Designing a minibinder against Mycoplasma ribonuclease P protein

How does a small protein grip a surface crowded with positive charge? This site on the protein component of Mycoplasma ribonuclease P is rich in arginine and lysine, with only a few nonpolar side chains among them. Such basic residues offer both charged tips for salt bridges and long carbon stems for packing.

The target sequence is: MKKQFRVRHNREFQKIIKKRKQFVSNDVILYYEKNDKHLRVGLSVSKKFGNAVVRNLMRRKIRAIIREMNIMDLKYNVVIIVRQNFIDASFKKQQKAINKVFERLKNEKNK

The starting binder, 83 residues long, is: NEEEEDLKDGEEERAELEEYDEIAMKALRAGDYKKFLKLAKEFILAIDDAIEMIYHKKIVAEFKALKKSVKADVKKAKKKAGQ

Co-folded model of the target and the binder:
């Protein structure tokens, strides 16, 4: 997993969230801010959804979904917050949820 | 400053890996080698992700040492499971 595509610092997570630019769905919340480089993704999986094993598997699944979308050229820093409906969803529904919020993000850059 | 941010990131990731380590080691201590090997495979990947993500050098050294320890336990567990 390539580290250049990750939001890495807790301070950076908070900076992105505090800008209050977001897309909210039943499955995830996507916070975003423009950058001048490439896509960077931070993932937040609440401790209420499971132990470290469960949370790690969820983050890796989401990273795999994003990798298959071939969207690394999007010039945004994003933070994705997982909601309960996402945890309960099938893999195909999880893929669709992630695709949907990134499609909304793509439409935002055209504004 | 950047060093303080690197330390905070490292400490948060250390806590995540410590929780994972406790779960994996509990399986190993119980002699559940199949469960341990499954957990350890994913644990090693998580440690690799942490090493790639964290810039604080002393904490990265801790993660590298942890990875070596987990790999040694994997080797021992595979020998016992293969009996």
């Amino acid at each position: 997993m390539k580290k250049q595509f990750r939001v890495r610092h807790n301070r950076e997570f908070q900076k992105i969230i505090k800008k209050r630019k977001q897309f909210v769905s039943n499955d995830v919340i996507l916070y975003y801010e423009k950058n001048d480089k490439h896509l960077r993704v931070g993932l937040s999986v609440s401790k209420k959804f499971g132990n470290a094993v469960v949370r790690n598997l969820m983050r890796r699944k989401i990273r795999a979904i994003i990798r298959e979308m071939n969207i690394m050229d999007l010039k945004y820093n994003v933070v994705i917050i997982v909601r309960q409906n996402f945890i309960d969803a099938s893999f195909k529904k999880q893929q669709k949820a992630i695709n949907k919020v990134f499609e909304r993000l793509k439409n935002e850059k055209n504004k | 400053n950047e060093e303080e941010e690197d330390l905070k990131d490292g400490e948060e990731e250390r806590a995540e890996l410590e929780e994972y380590d406790e779960i994996a080691m509990k399986a190993l201590r119980a002699g559940d080698y199949k469960k341990f090997l499954k957990l350890a495979k994913e644990f090693i990947l998580a440690i690799d992700d942490a090493i790639e993500m964290i810039y604080h050098k002393k904490i990265v050294a801790e993660f590298k040492a942890l990875k070596k320890s987990v790999k040694a336990d994997v080797k021992k567990a595979k020998k016992k499971a293969g009996q």

The binder meets the target with two helices and a loop, and each variant is made from the best design so far. All structures and binding effects here are computed, and only experiments could confirm them.

Does D9E+Y20F enhance binding to the target? Yes, it is predicted to. In the binder's first helix, Asp9 hydrogen-bonded to target His9; the longer Glu9 still lies against that histidine and forms a salt bridge with target Arg8. Phe20 covers target Ala52, Val53 and Asn56 just as tyrosine did, without the hydroxyl. Either mutation could be responsible, and both are carried forward.

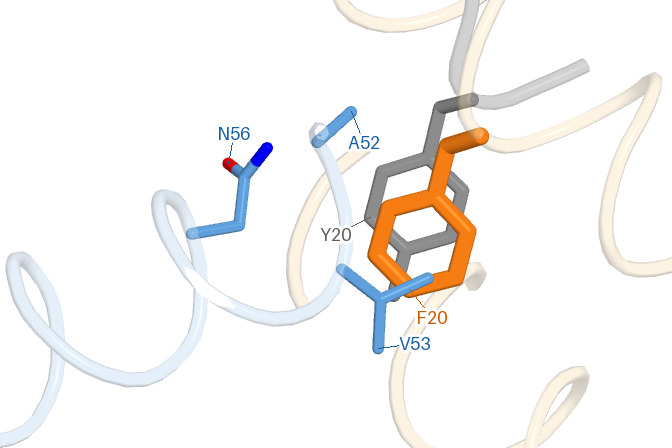
Y20F beside target Ala52, Val53 and Asn56, with the old side chain gray, the new one orange and target residues blue. Only one of the repeated predictions is pictured each time, with dashes for its possible hydrogen bonds; the text goes by what most predictions agree on, which may be fewer bonds.

What is the verdict on G10Y? Detrimental, by prediction. Gly10, in the first helix, had no stable contact with the target. Tyrosine adds a hydrogen bond to target Arg8, but binder Asp6 loses its salt bridge to that arginine, so the new bond may come at the expense of a better one. Glycine stays.

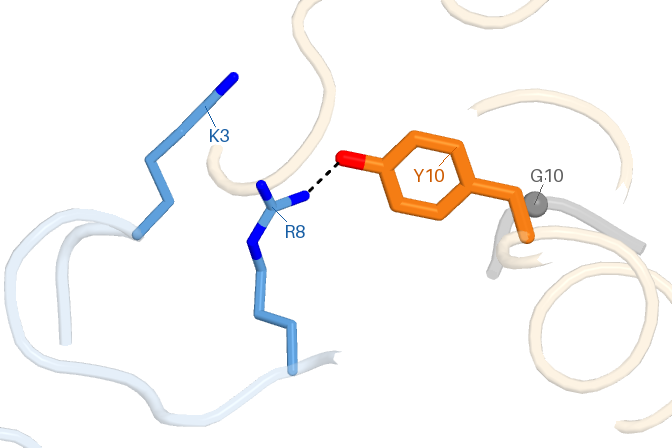
G10Y with target Lys3 and Arg8.

Is E9S+L39A worse at binding than the best design so far? Yes, it is predicted to be far worse, and no reliable bound arrangement emerges. Glu9 had paired with target Arg8, while Leu39, in the second helix, rested on target Val53. Shortening both plausibly weakens two separate parts of the interface.

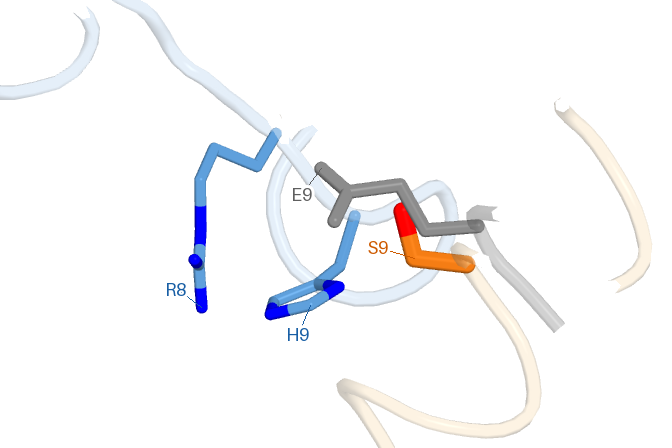
E9S with target Arg8 and His9.

Should we expect E16Y+L45F+D49L to boost binding? No, expect a steep decline, with the binder's placement left uncertain. Binder Glu16 formed salt bridges with target Arg55 and Arg59, Asp49 did so with target Arg60 and Arg63, and Leu45 lay against Arg60. Removing acids from among these arginines is a likely cause, though the bulkier Phe45 may contribute.

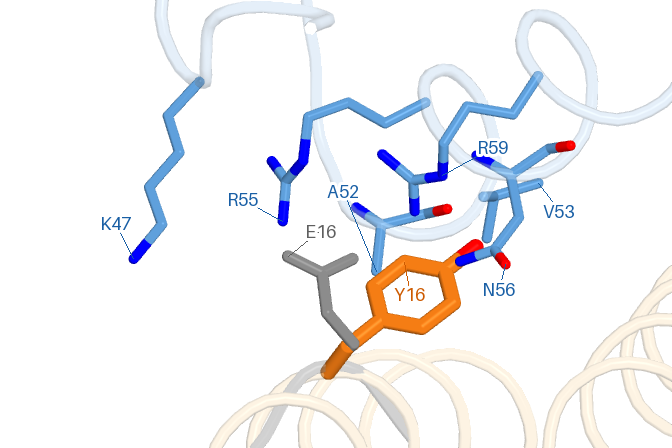
E16Y, overlaid on the earlier design's pose, near target Arg55, Asn56 and Arg59.

Does E9W+I23H+M53W strengthen or weaken the complex? It weakens the modelled complex greatly, leaving no dependable binding geometry. Binder Glu9 had engaged target Arg8 and His9, Ile23 touched target Asn51 and Val53, and Met53 touched target Arg6. The tryptophans may be too bulky, and histidine may suit the valine poorly, but these effects cannot be separated.

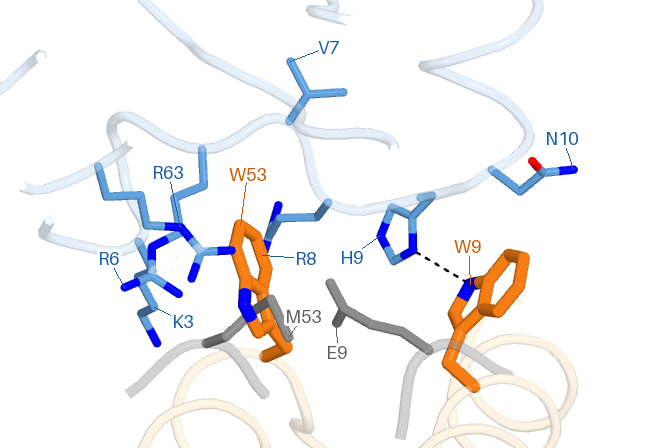
M53W and E9W around target Arg6, Arg8 and His9.

Does D49Q+Y55H enhance binding? No, it reduces predicted binding. Neutral Gln49 only grazes the target arginines, where aspartate had salt bridges to Arg60 and Arg63. In the binder's loop, His55 hydrogen-bonds to target Arg8 but gives up tyrosine's packing against target Lys3. The new hydrogen bond apparently does not cover these losses.

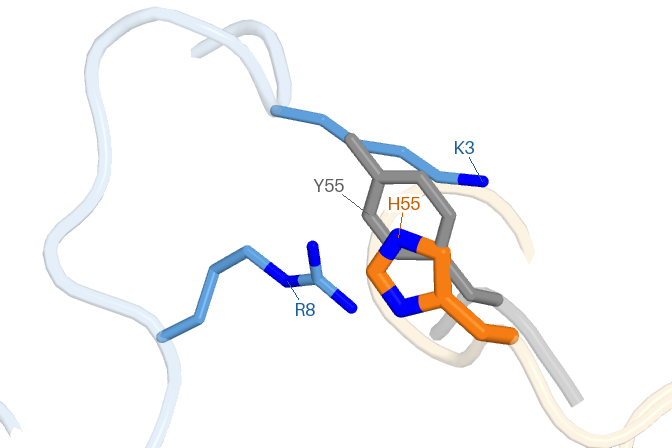
Y55H with target Lys3 and Arg8.

And the verdict on E2I+E5S+I51V? The prediction is unfavorable. Near the binder's amino terminus, Ile2 loses glutamate's salt bridge to target Arg8, and Ser5 trades packing on target His9 for a hydrogen bond to target Arg11. Val51 drops a faint contact with target Lys3. Binder Asp6 also lets go of Arg8, suggesting that this end is less well anchored.

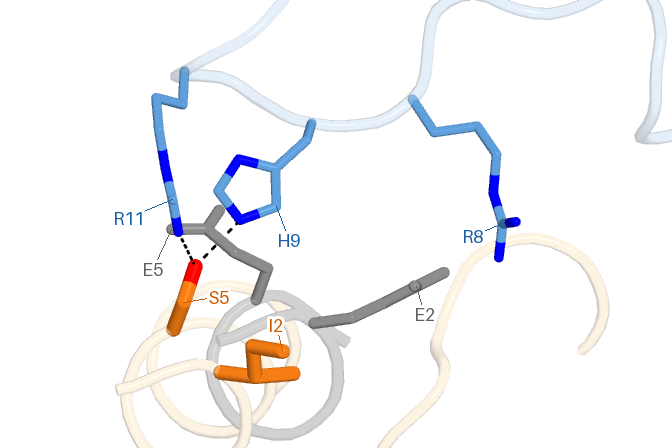
E5S and E2I with target Arg8, His9 and Arg11.

Is D21L worse at binding than the best design so far? No, it is predicted to be better, and it is kept. Neither aspartate nor leucine at this first-helix position makes lasting contact with the target, so contacts do not explain the gain. Leucine favors helices more than aspartate does and may steady the binder itself.

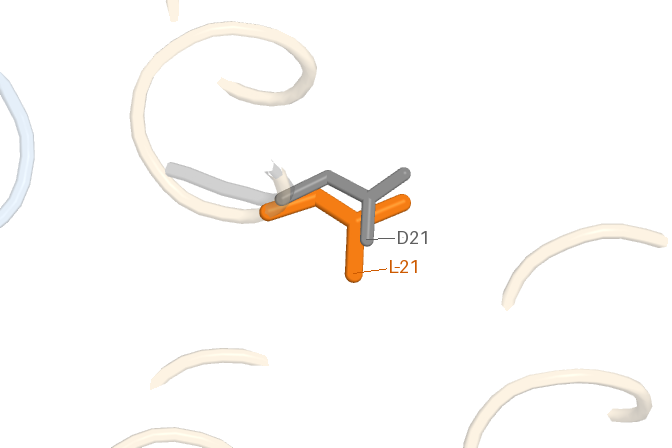
D21L, with no target residue near enough to draw.

Should we expect a boost from E9S+F20Y? No, a large decline is predicted. Ser9 hardly reaches target Arg8, losing both the packing and the salt bridge of glutamate. Tyr20 touches the same target residues as phenylalanine, and binder Asp49 loses its link to target Arg60. The contacts point more toward serine, although the restored hydroxyl on residue 20 may also cost something.

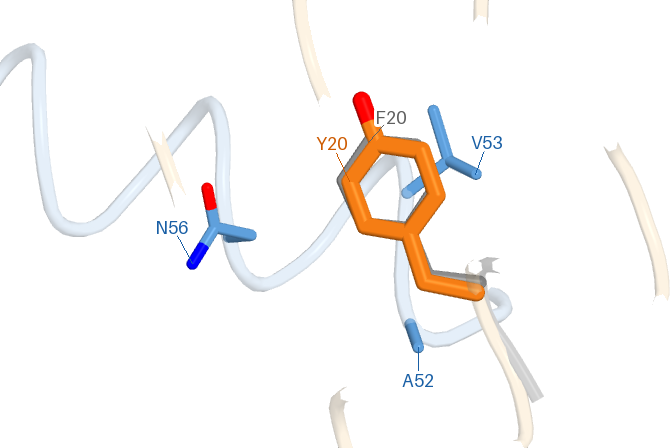
F20Y with target Ala52, Val53 and Asn56.

Does D6E strengthen or weaken the complex? It is computed to weaken it. Asp6, in the first helix, had a salt bridge to target Arg8 and a hydrogen bond to target His9, whereas Glu6 merely brushes the histidine. The charge is unchanged, so the longer side chain seems poorly placed in these surroundings.

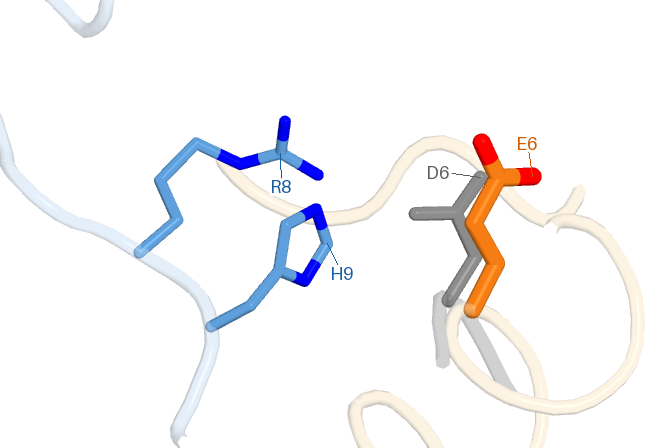
D6E with target Arg8 and His9.

Does G10Y enhance binding now that the binder carries Leu21? No, predicted binding falls sharply. This time the tyrosine, like the glycine before it, finds no steady partner on the target. Binder Asp6 again loses its salt bridge to target Arg8, suggesting that a ring here disturbs neighboring interactions.

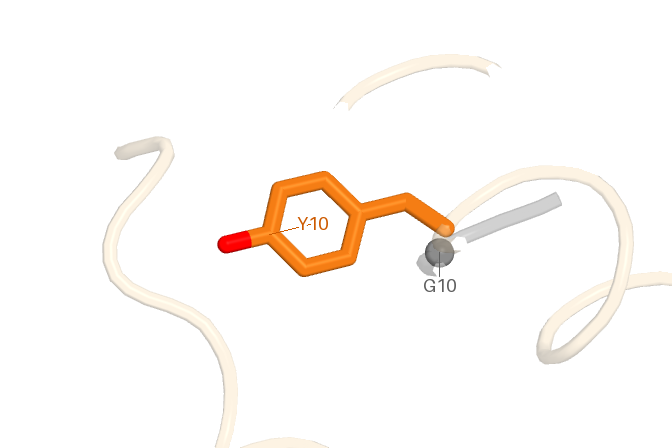
G10Y, with no target residue within drawing range.

What is the verdict on D6E+E9L? Beneficial, according to the prediction, and both are carried forward. Leu9 gives up the salt bridge to target Arg8 but packs against both Arg8 and His9. Glu6 now keeps the bonds that aspartate made to those residues, and binder Met53 gains contact with Arg8. Since D6E alone was unfavorable, leucine makes the difference, perhaps by supplying a nonpolar surface while leaving the charge pairing to Glu6.

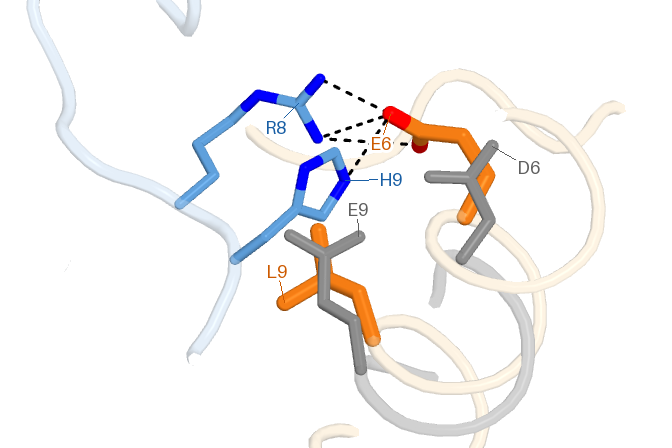
E9L and D6E with target Arg8 and His9.

Is E5M+E16Q worse than the best design so far? Yes, its predicted binding is worse. Met5 lies against target His9 and Arg11 but cannot keep glutamate's salt bridge to Arg11. Gln16 retains only a hydrogen bond to target Arg59 in place of salt bridges to Arg55 and Arg59. Similar length seems a poor substitute for charge in at least one of these places.

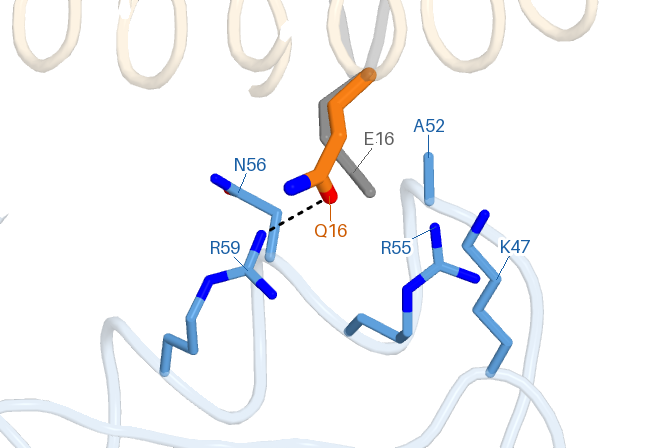
E16Q near target Arg55, Asn56 and Arg59.

Should we expect L9D+E16D to boost binding? No, expect a large drop. Asp9 hydrogen-bonds to target His9 but loses leucine's packing on target Arg8, and binder Glu6 loses its own bond to the histidine. Asp16 still pairs with target Arg55 but no longer with Arg59. Both mutations put a short acid in place, so reach appears to matter as well as charge.

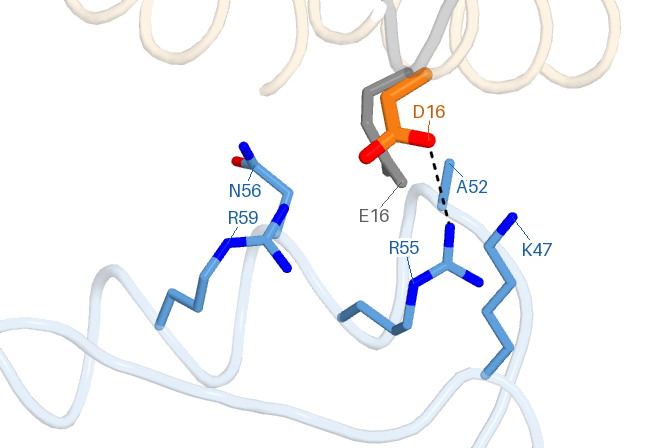
E16D near target Arg55, Asn56 and Arg59.

Does L45G+D49W strengthen or weaken the complex? It is predicted to weaken it severely, and no credible docking remains. In the second helix, Leu45 had rested on target Arg60, and Asp49 had paired with target Arg6 and Arg63. Glycine removes the packing surface and may loosen the helix, while tryptophan brings bulk without charge.

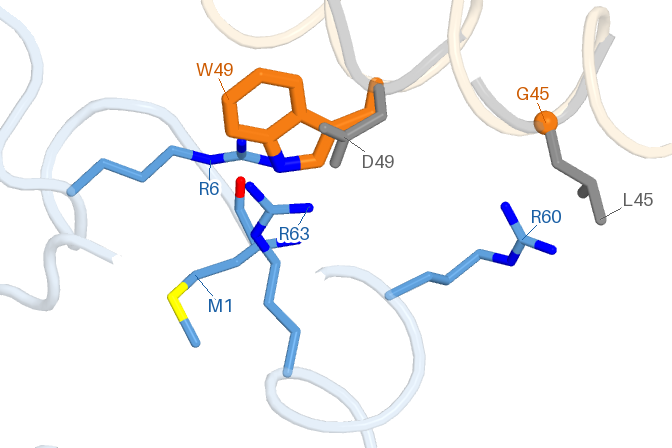
D49W and L45G, overlaid on the earlier design's pose, with target Arg6, Arg60 and Arg63.

Does E19T+E42L enhance binding? No, computed binding is much poorer, and the binder shifts position. Glu19 had hydrogen-bonded to the backbone of target Ala52 and paired with target Arg55; threonine holds neither. Leu42 packs on target Val53 and Leu57 but loses the salt bridge to target Arg60. Other binder acids find new partners, yet Glu5 and Glu6 lose their salt bridges, so the damage seems to spread along the interface.

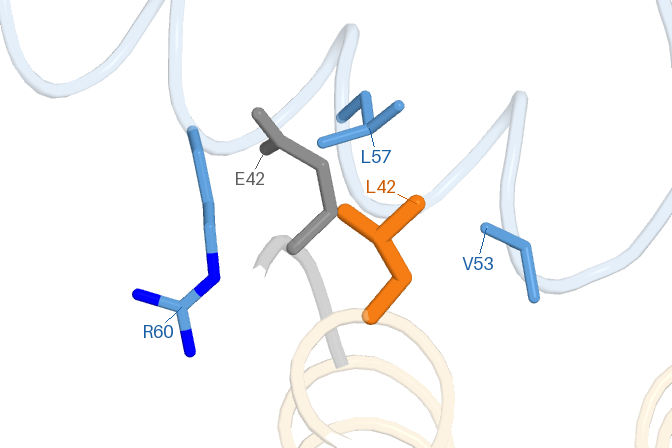
E42L with target Val53, Leu57 and Arg60.

And the verdict on E5Q+E19K? Strongly detrimental in the prediction, with no trustworthy placement of the binder. Gln5 removes the charge that paired with target Arg11. Lys19 puts a positive charge where glutamate met target Arg55 and the Ala52 backbone. Repulsion is a reasonable inference, although the lysine is not tested alone.

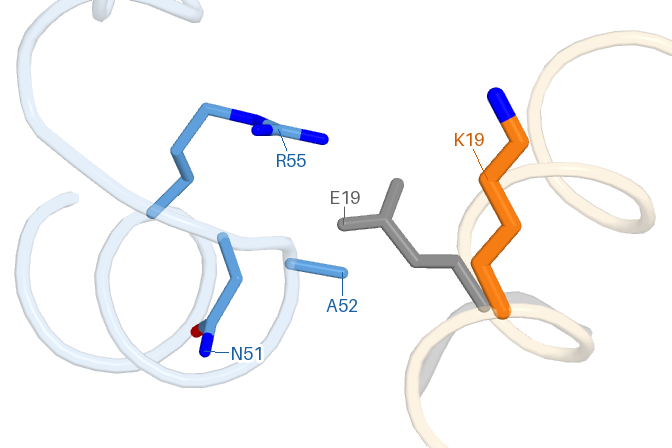
E19K, overlaid on the earlier design's pose, with target Asn51, Ala52 and Arg55.

Is I23V+L45V+Y55E worse than the best design so far? No, it is predicted to bind better, and all three are kept. Val23 still touches target Val53, though no longer Asn51, and Val45 still rests on target Arg60. In the loop, Glu55 gives up tyrosine's contact with target Arg8 and adds a salt bridge to target Lys3. That pairing may explain the gain, even as binder Asp49 loses target Arg63, but no mutation is isolated.

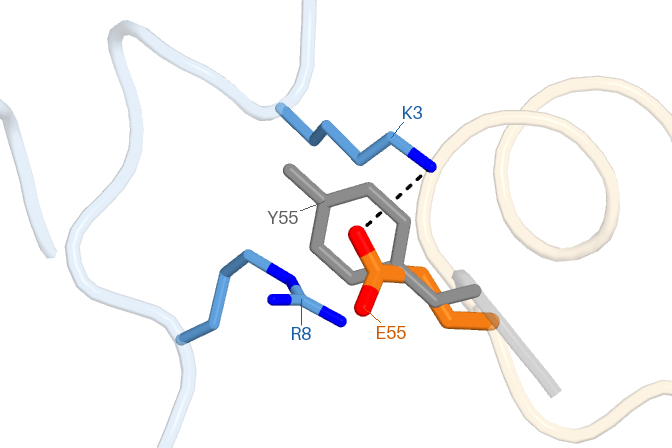
Y55E with target Lys3 and Arg8.

Should we expect E5K+E19Y to boost binding? No, a steep decline is predicted, and the bound arrangement becomes uncertain. Lys5 brings a positive charge to where glutamate paired with target Arg11. Tyr19 replaces the acid that held target Arg55 and the Ala52 backbone with a large neutral ring. Either change could plausibly disrupt the fit.

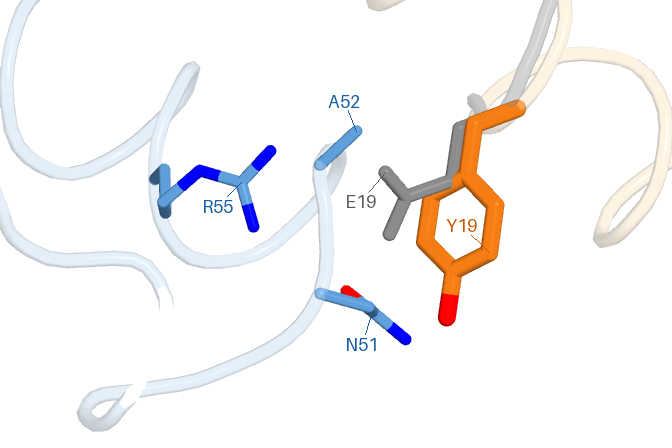
E19Y, overlaid on the earlier design's pose, with target Asn51, Ala52 and Arg55.

The best design overall carries D6E+D9L+Y20F+D21L+I23V+L45V+Y55E. It is predicted to bind far better than the starting binder, with a confidently modelled interface.

Its sequence is: NEEEEELKLGEEERAELEEFLEVAMKALRAGDYKKFLKLAKEFIVAIDDAIEMIEHKKIVAEFKALKKSVKADVKKAKKKAGQ

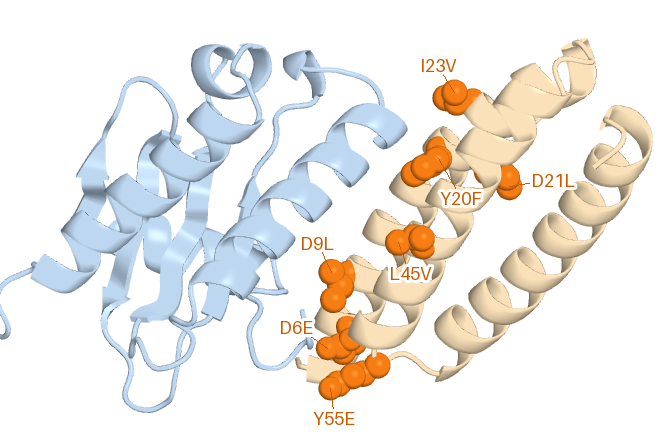
The whole final complex, with the target pale blue, the binder pale orange and side chains that differ from the start as orange spheres.

What does this target want from a binder? The predictions favor acids placed within reach of its basic residues. On the first helix, Glu5 meets target Arg11, Glu6 meets Arg8 and His9, Glu16 spans Arg55 and Arg59, and Glu19 holds Arg55 and the Ala52 backbone. On the second helix, Glu42 pairs with target Arg60 and Asp49 with target Arg6, while Glu55 in the loop reaches target Lys3.

Between these charges, the predictions favor nonpolar side chains: binder Phe20, Val23 and Leu39 around target Val53, Val45 on target Arg60, and Met53 on target Arg6 and Arg8. Binder Leu9 packs on target Arg8 and His9, and Glu6 is favored only in its company. Leu21 helps without touching the target.

The predictions argue against tyrosine at binder position 10, very short or very bulky side chains at 9, shortening Glu16, and neutralizing or reversing the acids at 5, 16, 19, 42 and 49. Apart from the tyrosine, these warnings rest on combined mutations, so they apply more firmly to the pattern than to any single position.